A tryptophan sat at the heart of this site, with aromatic neighbours on one side and a pair of helical glycines on the other. It belonged to an archaeal MalT-like TPR region domain-containing protein, the target of a 76-residue minibinder.

Target sequence: MPDDEKMSLNEFHKKMAIKTNGGVWSVLDKDAPSEEELGQALEMAHTSLYHWRQIGKPINIARGEYMISRVYSHMGKGDDALFYAERTLKLTEEAEDKADFDMGFAYEVLAKAYVAKGDKRNCKKYKEMAQKIIDTLGEEDKKIAQGELDKVKC

Starting binder: MTEEEKLEKIFIRVRLFLRFALDIDDDDDDDDDDDDEDARWAIPAFLAQEVKYNDIDMSPEEIQELARKYLALIKR

This is the structural model for those sequences.
């Protein structure tokens, strides 16, 4: 039947959080997103986290912080990227509902933040820590996570 | 890049999105993952964003056809 049914507030929060998360992935998949597109990605990343906070799952919040850090890294804003990457790591460590891959992504985004800061030593450190997690994942999760880690050029 | 390589790249991106945003994976032995209502709307929405940002030339009809294929691959 038609899409004119009303949705609950929680369903609205979930849909907005998911759609804006996808939008960030799509912008950051570009080889060279414009400054305007990166601004749109930053807005979407914060919007996604805002909506996740309404429905309260800890790992969703950690992944929201991850996305914000990732946008700042693509913007070359290393201090902001690191701030959110450190929050991502802490929240991911604390999230009892995390999946096997989540620690790998937390280390990956830290390494990416250190690229933006020009800190090769810490970039290599966290890239190695991410690789150790990724090496333990099942085939499909490993393919996905390795694809993102390979983009980190220390 | 061949057409097959382009489609595989897009599928990997769809898998990443679904895994990260919805906790959907293919290797789960969970009996309740056969018909994910969220994936049905989320995949075409994601593909539309890919078209918008990544110079992918797909009509709305092509987006729906690809979304159906990806949903079938995920559901097995």
């Amino acid at each position: 039947m038609p899409d004119d049914e009303k949705m609950s507030l929680n369903e609205f929060h979930k849909k907005m959080a998911i759609k804006t998360n996808g939008g960030v992935w799509s912008v950051l998949d570009k080889d060279a997103p414009s400054e305007e597109e990166l601004g749109q990605a930053l807005e979407m990343a914060h919007t996604s986290l805002y909506h996740w906070r309404q429905i309260g799952k800890p790992i969703n919040i950690a992944r929201g912080e991850y996305m914000i850090s990732r946008v700042y890294s693509h913007m070359g804003k290393g201090d902001d990227a690191l701030f959110y990457a450190e929050r991502t790591l802490k929240l991911t460590e604390e999230a009892e509902d995390k999946a096997d891959f989540d620690m790998g992504f937390a280390y990956e985004v830290l390494a990416k933040a250190y690229v933006a800061k020009g800190d090769k030593r810490n970039c290599k450190k966290y890239k190695e820590m991410a690789q150790k997690i990724i090496d333990t994942l099942g085939e499909e999760d490993k393919k996905i996570a390795q694809g993102e880690l390979d983009k980190v050029k220390c | 890049m061949t057409e097959e390589e382009k489609l595989e790249k897009i599928f990997i991106r769809v898998r990443l999105f679904l895994r990260f945003a919805l906790d959907i994976d293919d290797d789960d032995d969970d009996d309740d993952d056969d018909d994910d209502e969220d994936a049905r709307w989320a995949i075409p929405a994601f593909l539309a964003q890919e078209v918008k940002y990544n110079d992918i030339d797909m009509s709305p009809e092509e987006i729906q056809e690809l979304a159906r294929k990806y949903l079938a691959l995920i559901k097995r």

All structures were predicted, and effects on binding were computed from them rather than measured.

The binder's first helix laid L16 and F20 against that tryptophan, W25, while its R13, R15 and R19 paired with target carboxylates. Its second helix followed the target from K14 to K30. This design was the first baseline.

## Trial 1: added hydroxyls

Once R15K, F20Y, A21S and A42S were introduced, predicted binding became far weaker. No reliable pose emerged. Binder F20 had nestled among target W25, R63, Y66, M67, F101 and F105, where an extra hydroxyl may have been hard to accommodate, though any of the mutations could have contributed.

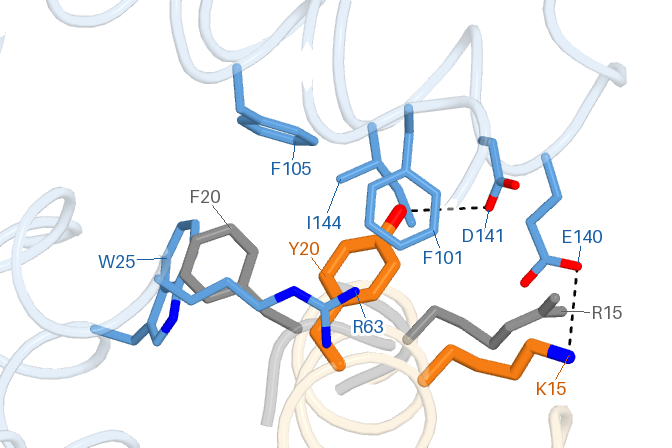
F20Y and R15K, with old side chains gray, new ones orange, and target residues including W25, R63 and E140 blue. The close-ups each come from a single predicted structure, whose polar contacts are dashed; a bond that most other predictions lack is treated as absent in the text.

## Trial 2: amide to ring

K9N, A42S and N54Y together were predicted to be strongly detrimental relative to the baseline. Binder N54 had hydrogen-bonded to the target's S26 backbone, whereas tyrosine only grazed target D29. Binder Y53 also lost its hydrogen bonds to target K30 and Q40, suggesting that the bulky neighbour unsettled this edge.

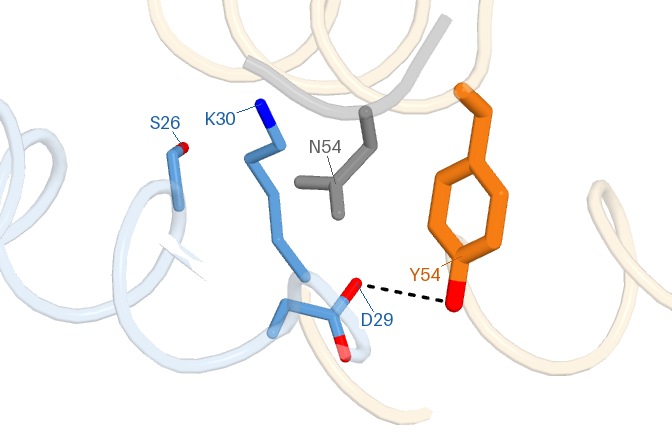
N54Y beside target S26, D29 and K30.

## Trial 3: loop and second helix

With D26P, Q49E and Y53N, the binder was predicted to bind more avidly. Proline gave the loop a contact with target E140, and binder residue 49 moved from target G23 to S26. Binder N53 gave up the tyrosine's broad packing but still touched target K30 and hydrogen-bonded to the S26 backbone, as binder N54 had previously done. Their contributions were inseparable, and all three entered the baseline.

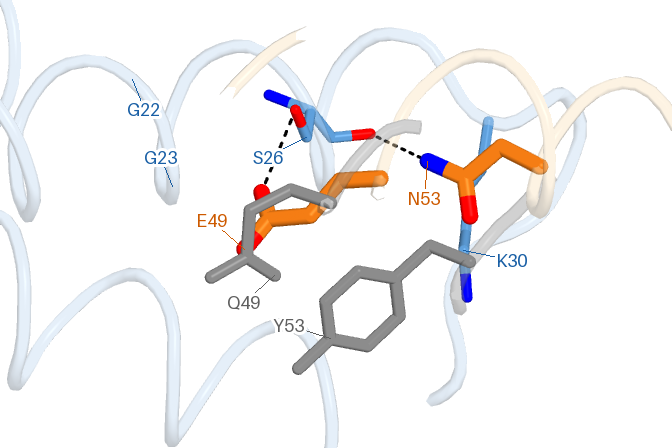
Y53N and Q49E near target G23, S26 and K30, with the old binder laid onto the new pose.

## Trial 4: a ring and two acids

The F20Y, D38E and E50N variant seemed, in the model, to bind far less strongly than the baseline. Tyrosine kept most of the phenylalanine's partners but lost target M67, hinting at a poorer fit. Binder residue 38 switched its salt bridge from target K14 to K15, while binder N50 preserved the hydrogen bond to target S26.

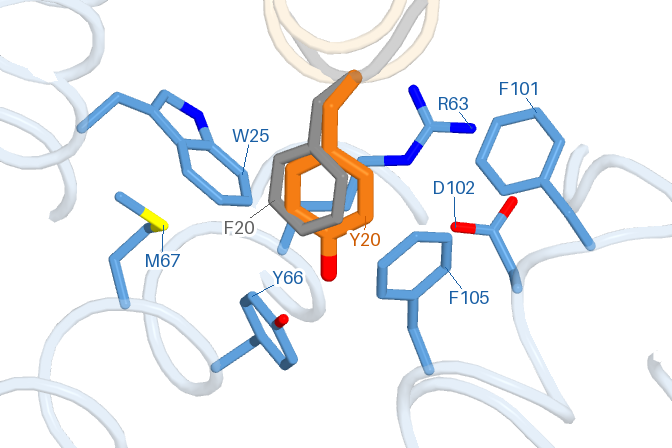
F20Y among target W25, R63, Y66, M67, F101 and F105.

## Trial 5: removing charges

For R15M, D38N and E49Q, computed binding was essentially unaltered, and the baseline stayed. Salt bridges to target E140 and K14 disappeared, but binder M15 still lay against target I144, and binder N38 hydrogen-bonded to target K15. Binder R19 picked up target E140, perhaps compensating.

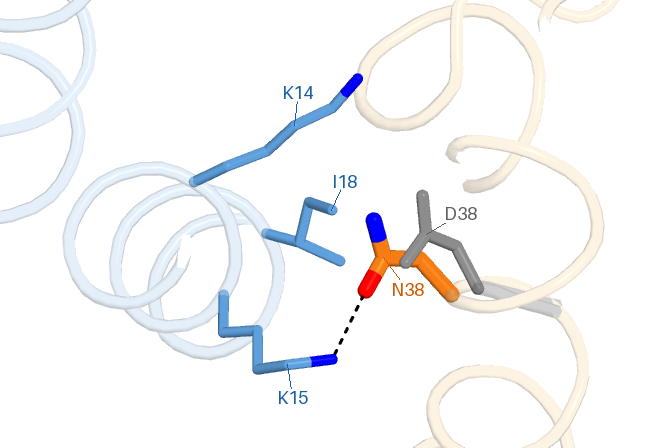
D38N beside target K14, K15 and I18.

## Trial 6: the first helix's end

Once R19G, L22Q and P26K were made, predicted affinity fell steeply, and the binder could not be placed with confidence. Binder R19 had rested on target F101 and paired with D141. Glycine could do neither, and glutamine was probably a poorer partner than leucine for target I18.

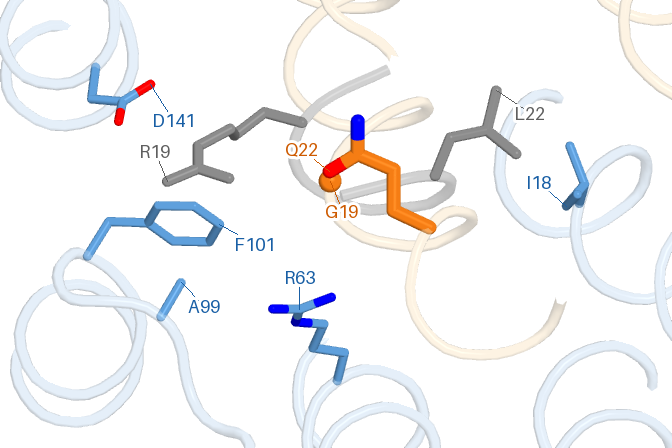
R19G and L22Q with target I18, F101 and D141.

## Trial 7: trimming arginines

R13G, R19A and F20Y were expected to be highly detrimental relative to the baseline. The pose was uncertain. Trimming both arginines removed the groups that had paired with target D29, E148 and D141, a plausible cost that could not be separated from the tyrosine's.

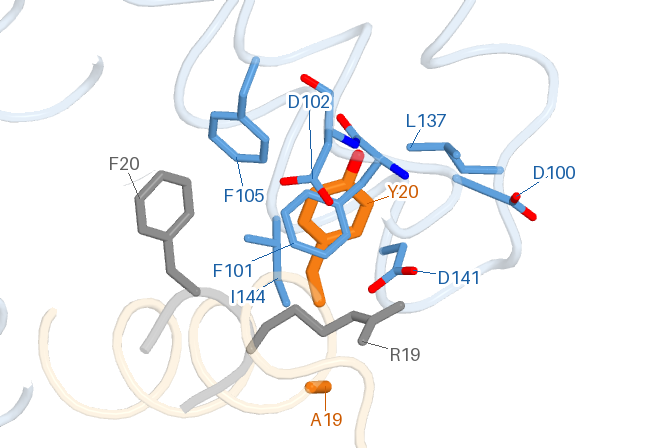
F20Y and R19A near target F101, F105 and D141, with the variant laid onto the earlier pose.

## Trial 8: a charge reversal

With R13D, L16Y, D23S and F46I, the modelled binder bound far less avidly. It found no dependable pose. Aspartate at binder position 13 would have faced target D29 and E148, inviting repulsion, and serine could not replace binder D23's salt bridge to target R63.

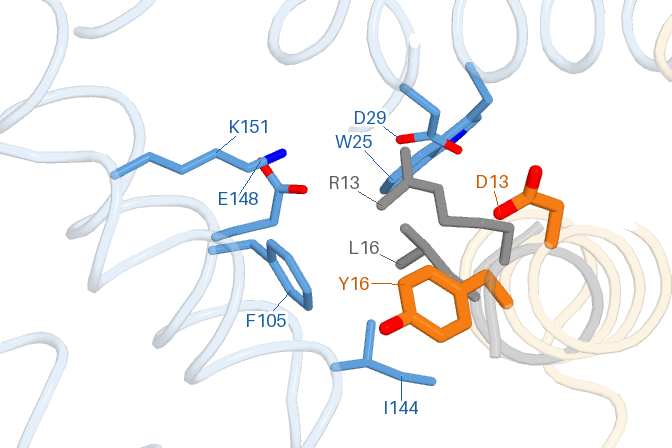
L16Y and R13D with target W25, D29, F105 and E148.

## Trial 9: moving an arginine

The R13Q, A45G, E49Q and E50R variant appeared in the prediction to bind much less strongly than the baseline. Binder R50 paired with target D29, but target E148 lost both its salt bridge to binder residue 13 and its contact with binder L16. Glycine may also have loosened the second helix.

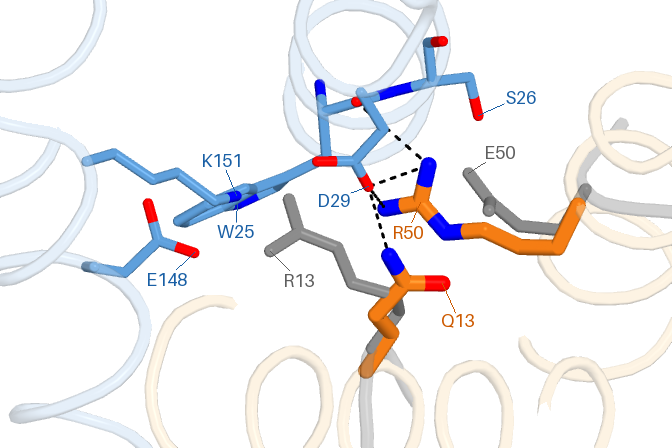
E50R and R13Q with target W25, D29 and E148.

## Trial 10: lysine and leucines

R13K, E50L, V51L and P60E gave tighter computed binding, and all four joined the baseline. Binder K13 kept the salt bridge to target E148 while releasing D29. Binder L50 lay against target D29 in place of a glutamate, so relief of repulsion may have outweighed the lost hydrogen bond to target S26. Binder D23 gained a hydrogen bond to target N60; binder L51 and E60 made no lasting target contact.

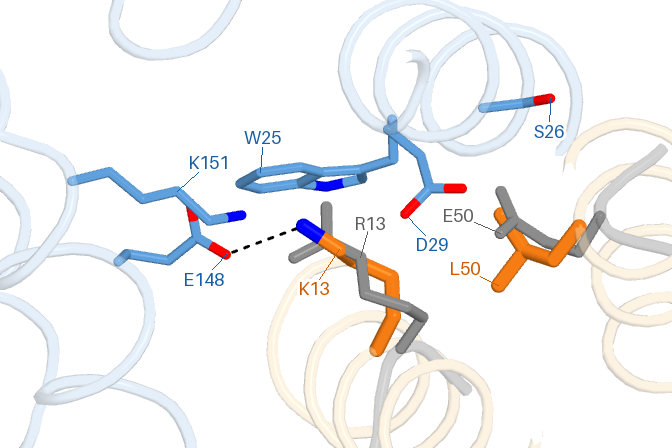
R13K and E50L with target S26, D29, E148 and K151.

## Trial 11: a helical proline

Once L16I, A21P, L22K and E49K were introduced, the design became a far weaker binder in the prediction. Its position was unresolved. Proline could have distorted the first helix, and lysine put a charge where binder L22 had met the hydrophobic target I18.

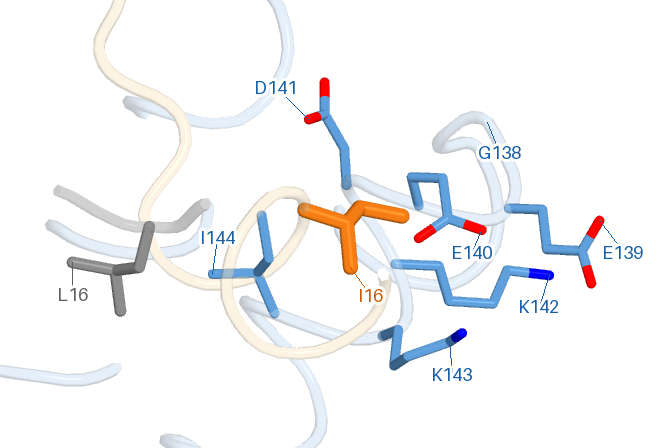
L16I near target E140, K143 and I144, with the variant laid onto the earlier pose.

## Trial 12: aromatic exchanges

K13R, L16Y, W41F and E49K were modelled as severely detrimental relative to the baseline. Binder Y16 kept the leucine's partners, while binder R13 paired with target D29 instead of E148. Binder W41 had spanned target K15, I18 and K19; the smaller phenylalanine reached only K15, possibly explaining part of the loss.

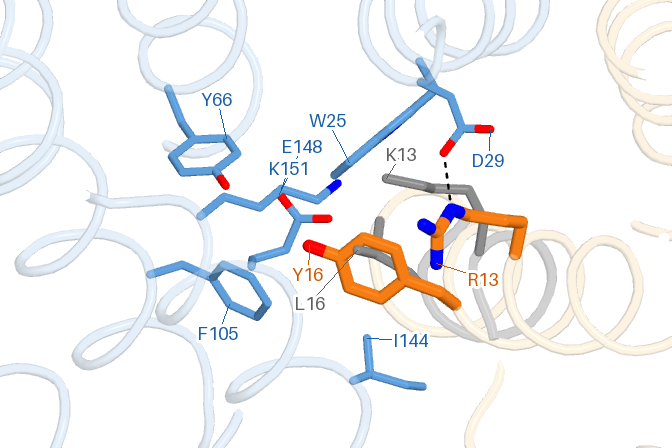
L16Y and K13R with target W25, D29, I144 and E148.

## Trial 13: shifting bulk

With K13L, D38E and L50W, the binder was expected to bind much less avidly. Binder W50 made hydrogen bonds to target S26 and D29, but the salt bridges to target E148 and K15 vanished, as did binder N53's bond to the target backbone. The new contacts apparently fell short of compensating.

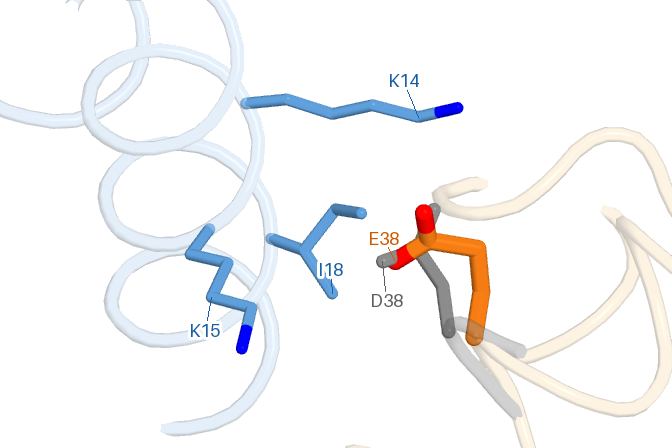
D38E beside target K14, K15 and I18.

## Trial 14: around the tryptophan

The L16G, A21V, F46Y and N53Q variant seemed, by computation, to bind about as strongly as the baseline, which was retained. Glycine surrendered nearly all of binder L16's packing, and the pose shifted. Binder V21 now reached target W25, and binder R15 and R19 gained salt bridges to target D141 and D100, respectively, perhaps offsetting the loss. Binder Q53 kept the hydrogen bonds to target S26.

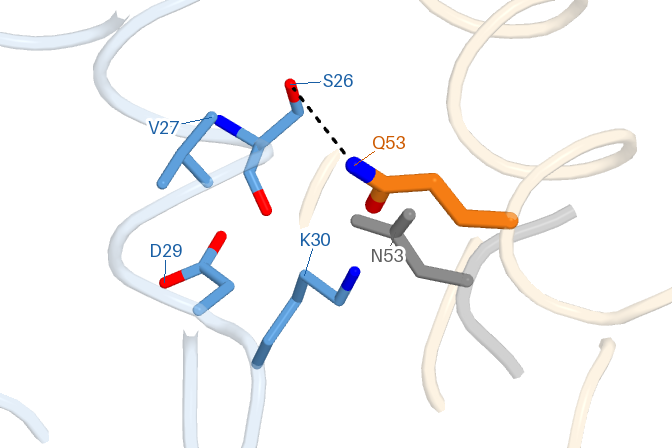
N53Q beside target S26, V27, D29 and K30.

## Trial 15: close relatives

Computed binding was about unchanged for I12V, F17Y and E49D, so none was kept. Binder Y17 added a hydrogen bond to the target's I18 backbone while preserving the ring's packing. That may have balanced the shorter binder V12 losing target K143, and binder D49 losing its hydrogen bond to target S26.

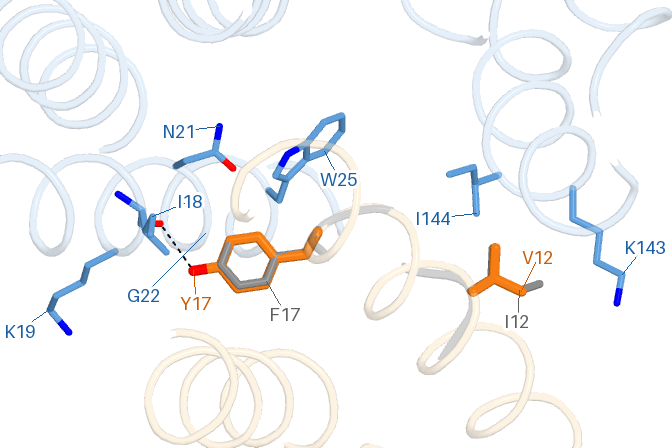
F17Y and I12V with target I18, G22, K143 and I144.

## Trial 16: helices and loop

Once K9M, F20Y, D27S and L50I were in place, predicted binding weakened greatly. Binder M9 and S27 made no persistent target contacts, and binder I50 still touched target D29. Tyrosine again lost target M67, while binder D23 and D38 lost polar contacts. Suspicion thus fell on F20Y, although it was never tested alone.

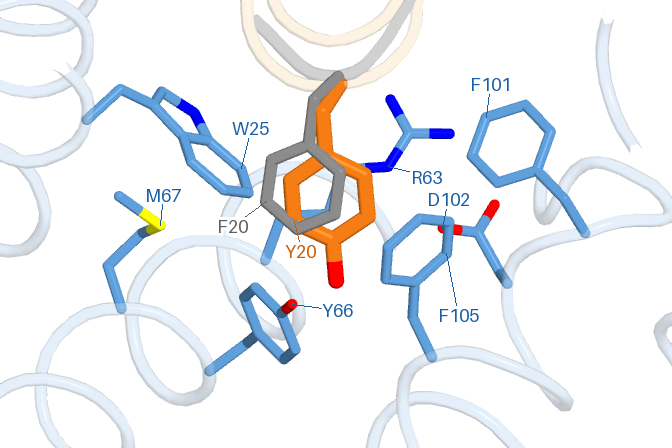
F20Y surrounded by target W25, R63, Y66, M67, F101 and F105.

## Trial 17: a longer loop acid

I12V, D23E, E49Y and L50N were predicted to be very detrimental relative to the baseline. Binder Y49 covered target G23 and S26, and binder N50 hydrogen-bonded to that serine. However, binder E23 paired with target K57 instead of R63, and binder F20 lost target M67, suggesting that the longer acid disturbed the neighbouring pocket.

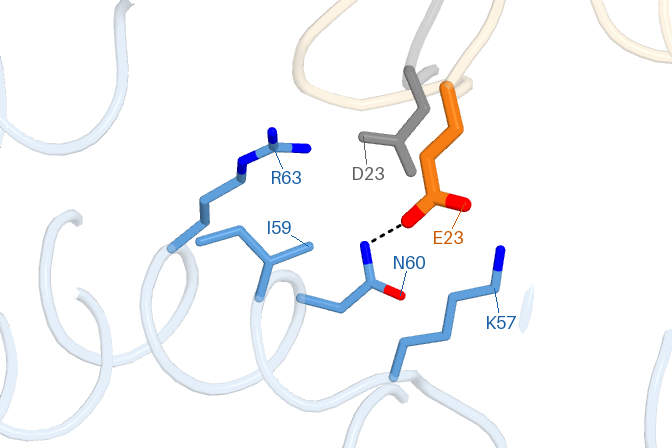
D23E with target K57, I59, N60 and R63.

## What this target wants

The best design overall came from trial 10 and carried R13K, D26P, Q49E, E50L, V51L, Y53N and P60E.

Final binder: MTEEEKLEKIFIKVRLFLRFALDIDPDDDDDDDDDDEDARWAIPAFLAELLKNNDIDMSEEEIQELARKYLALIKR

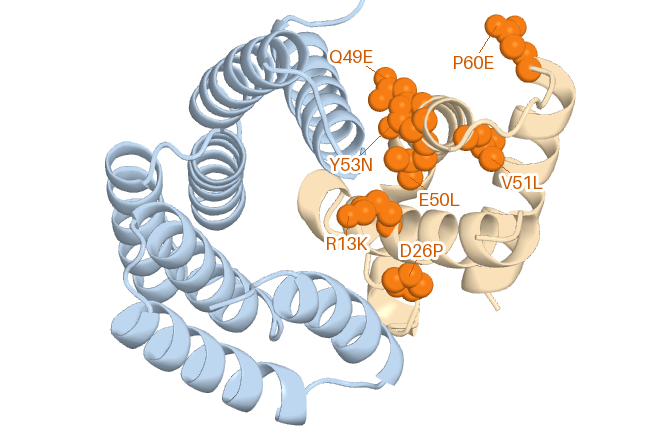
The final complex, with the target pale blue, the binder pale orange, and side chains differing from the start as orange spheres.

The predictions favored phenylalanine at binder position 20, seated in the pocket around target W25, M67 and F105. Hydrophobic binder residues L16, F17, L22, W41 and F46 extended that surface, although tyrosines at 17 and 46, and even glycine at 16, were tolerated alongside other mutations.

Around this core they favored matched charges: binder R19 against target D141, binder D23 against target R63, and a basic residue at binder position 13 reaching target E148. Along target S26 to K30, the preferred binder combination was glutamate at 49, leucine at 50 and a hydrogen-bonding amide at 53.

They argued against tyrosine at binder position 20, stripping the positive charges at 13 or 19, lengthening the acids at 23 or 38, making 22 polar, or shrinking W41. Because every mutation came with others, each of these preferences remained an inference from combinations.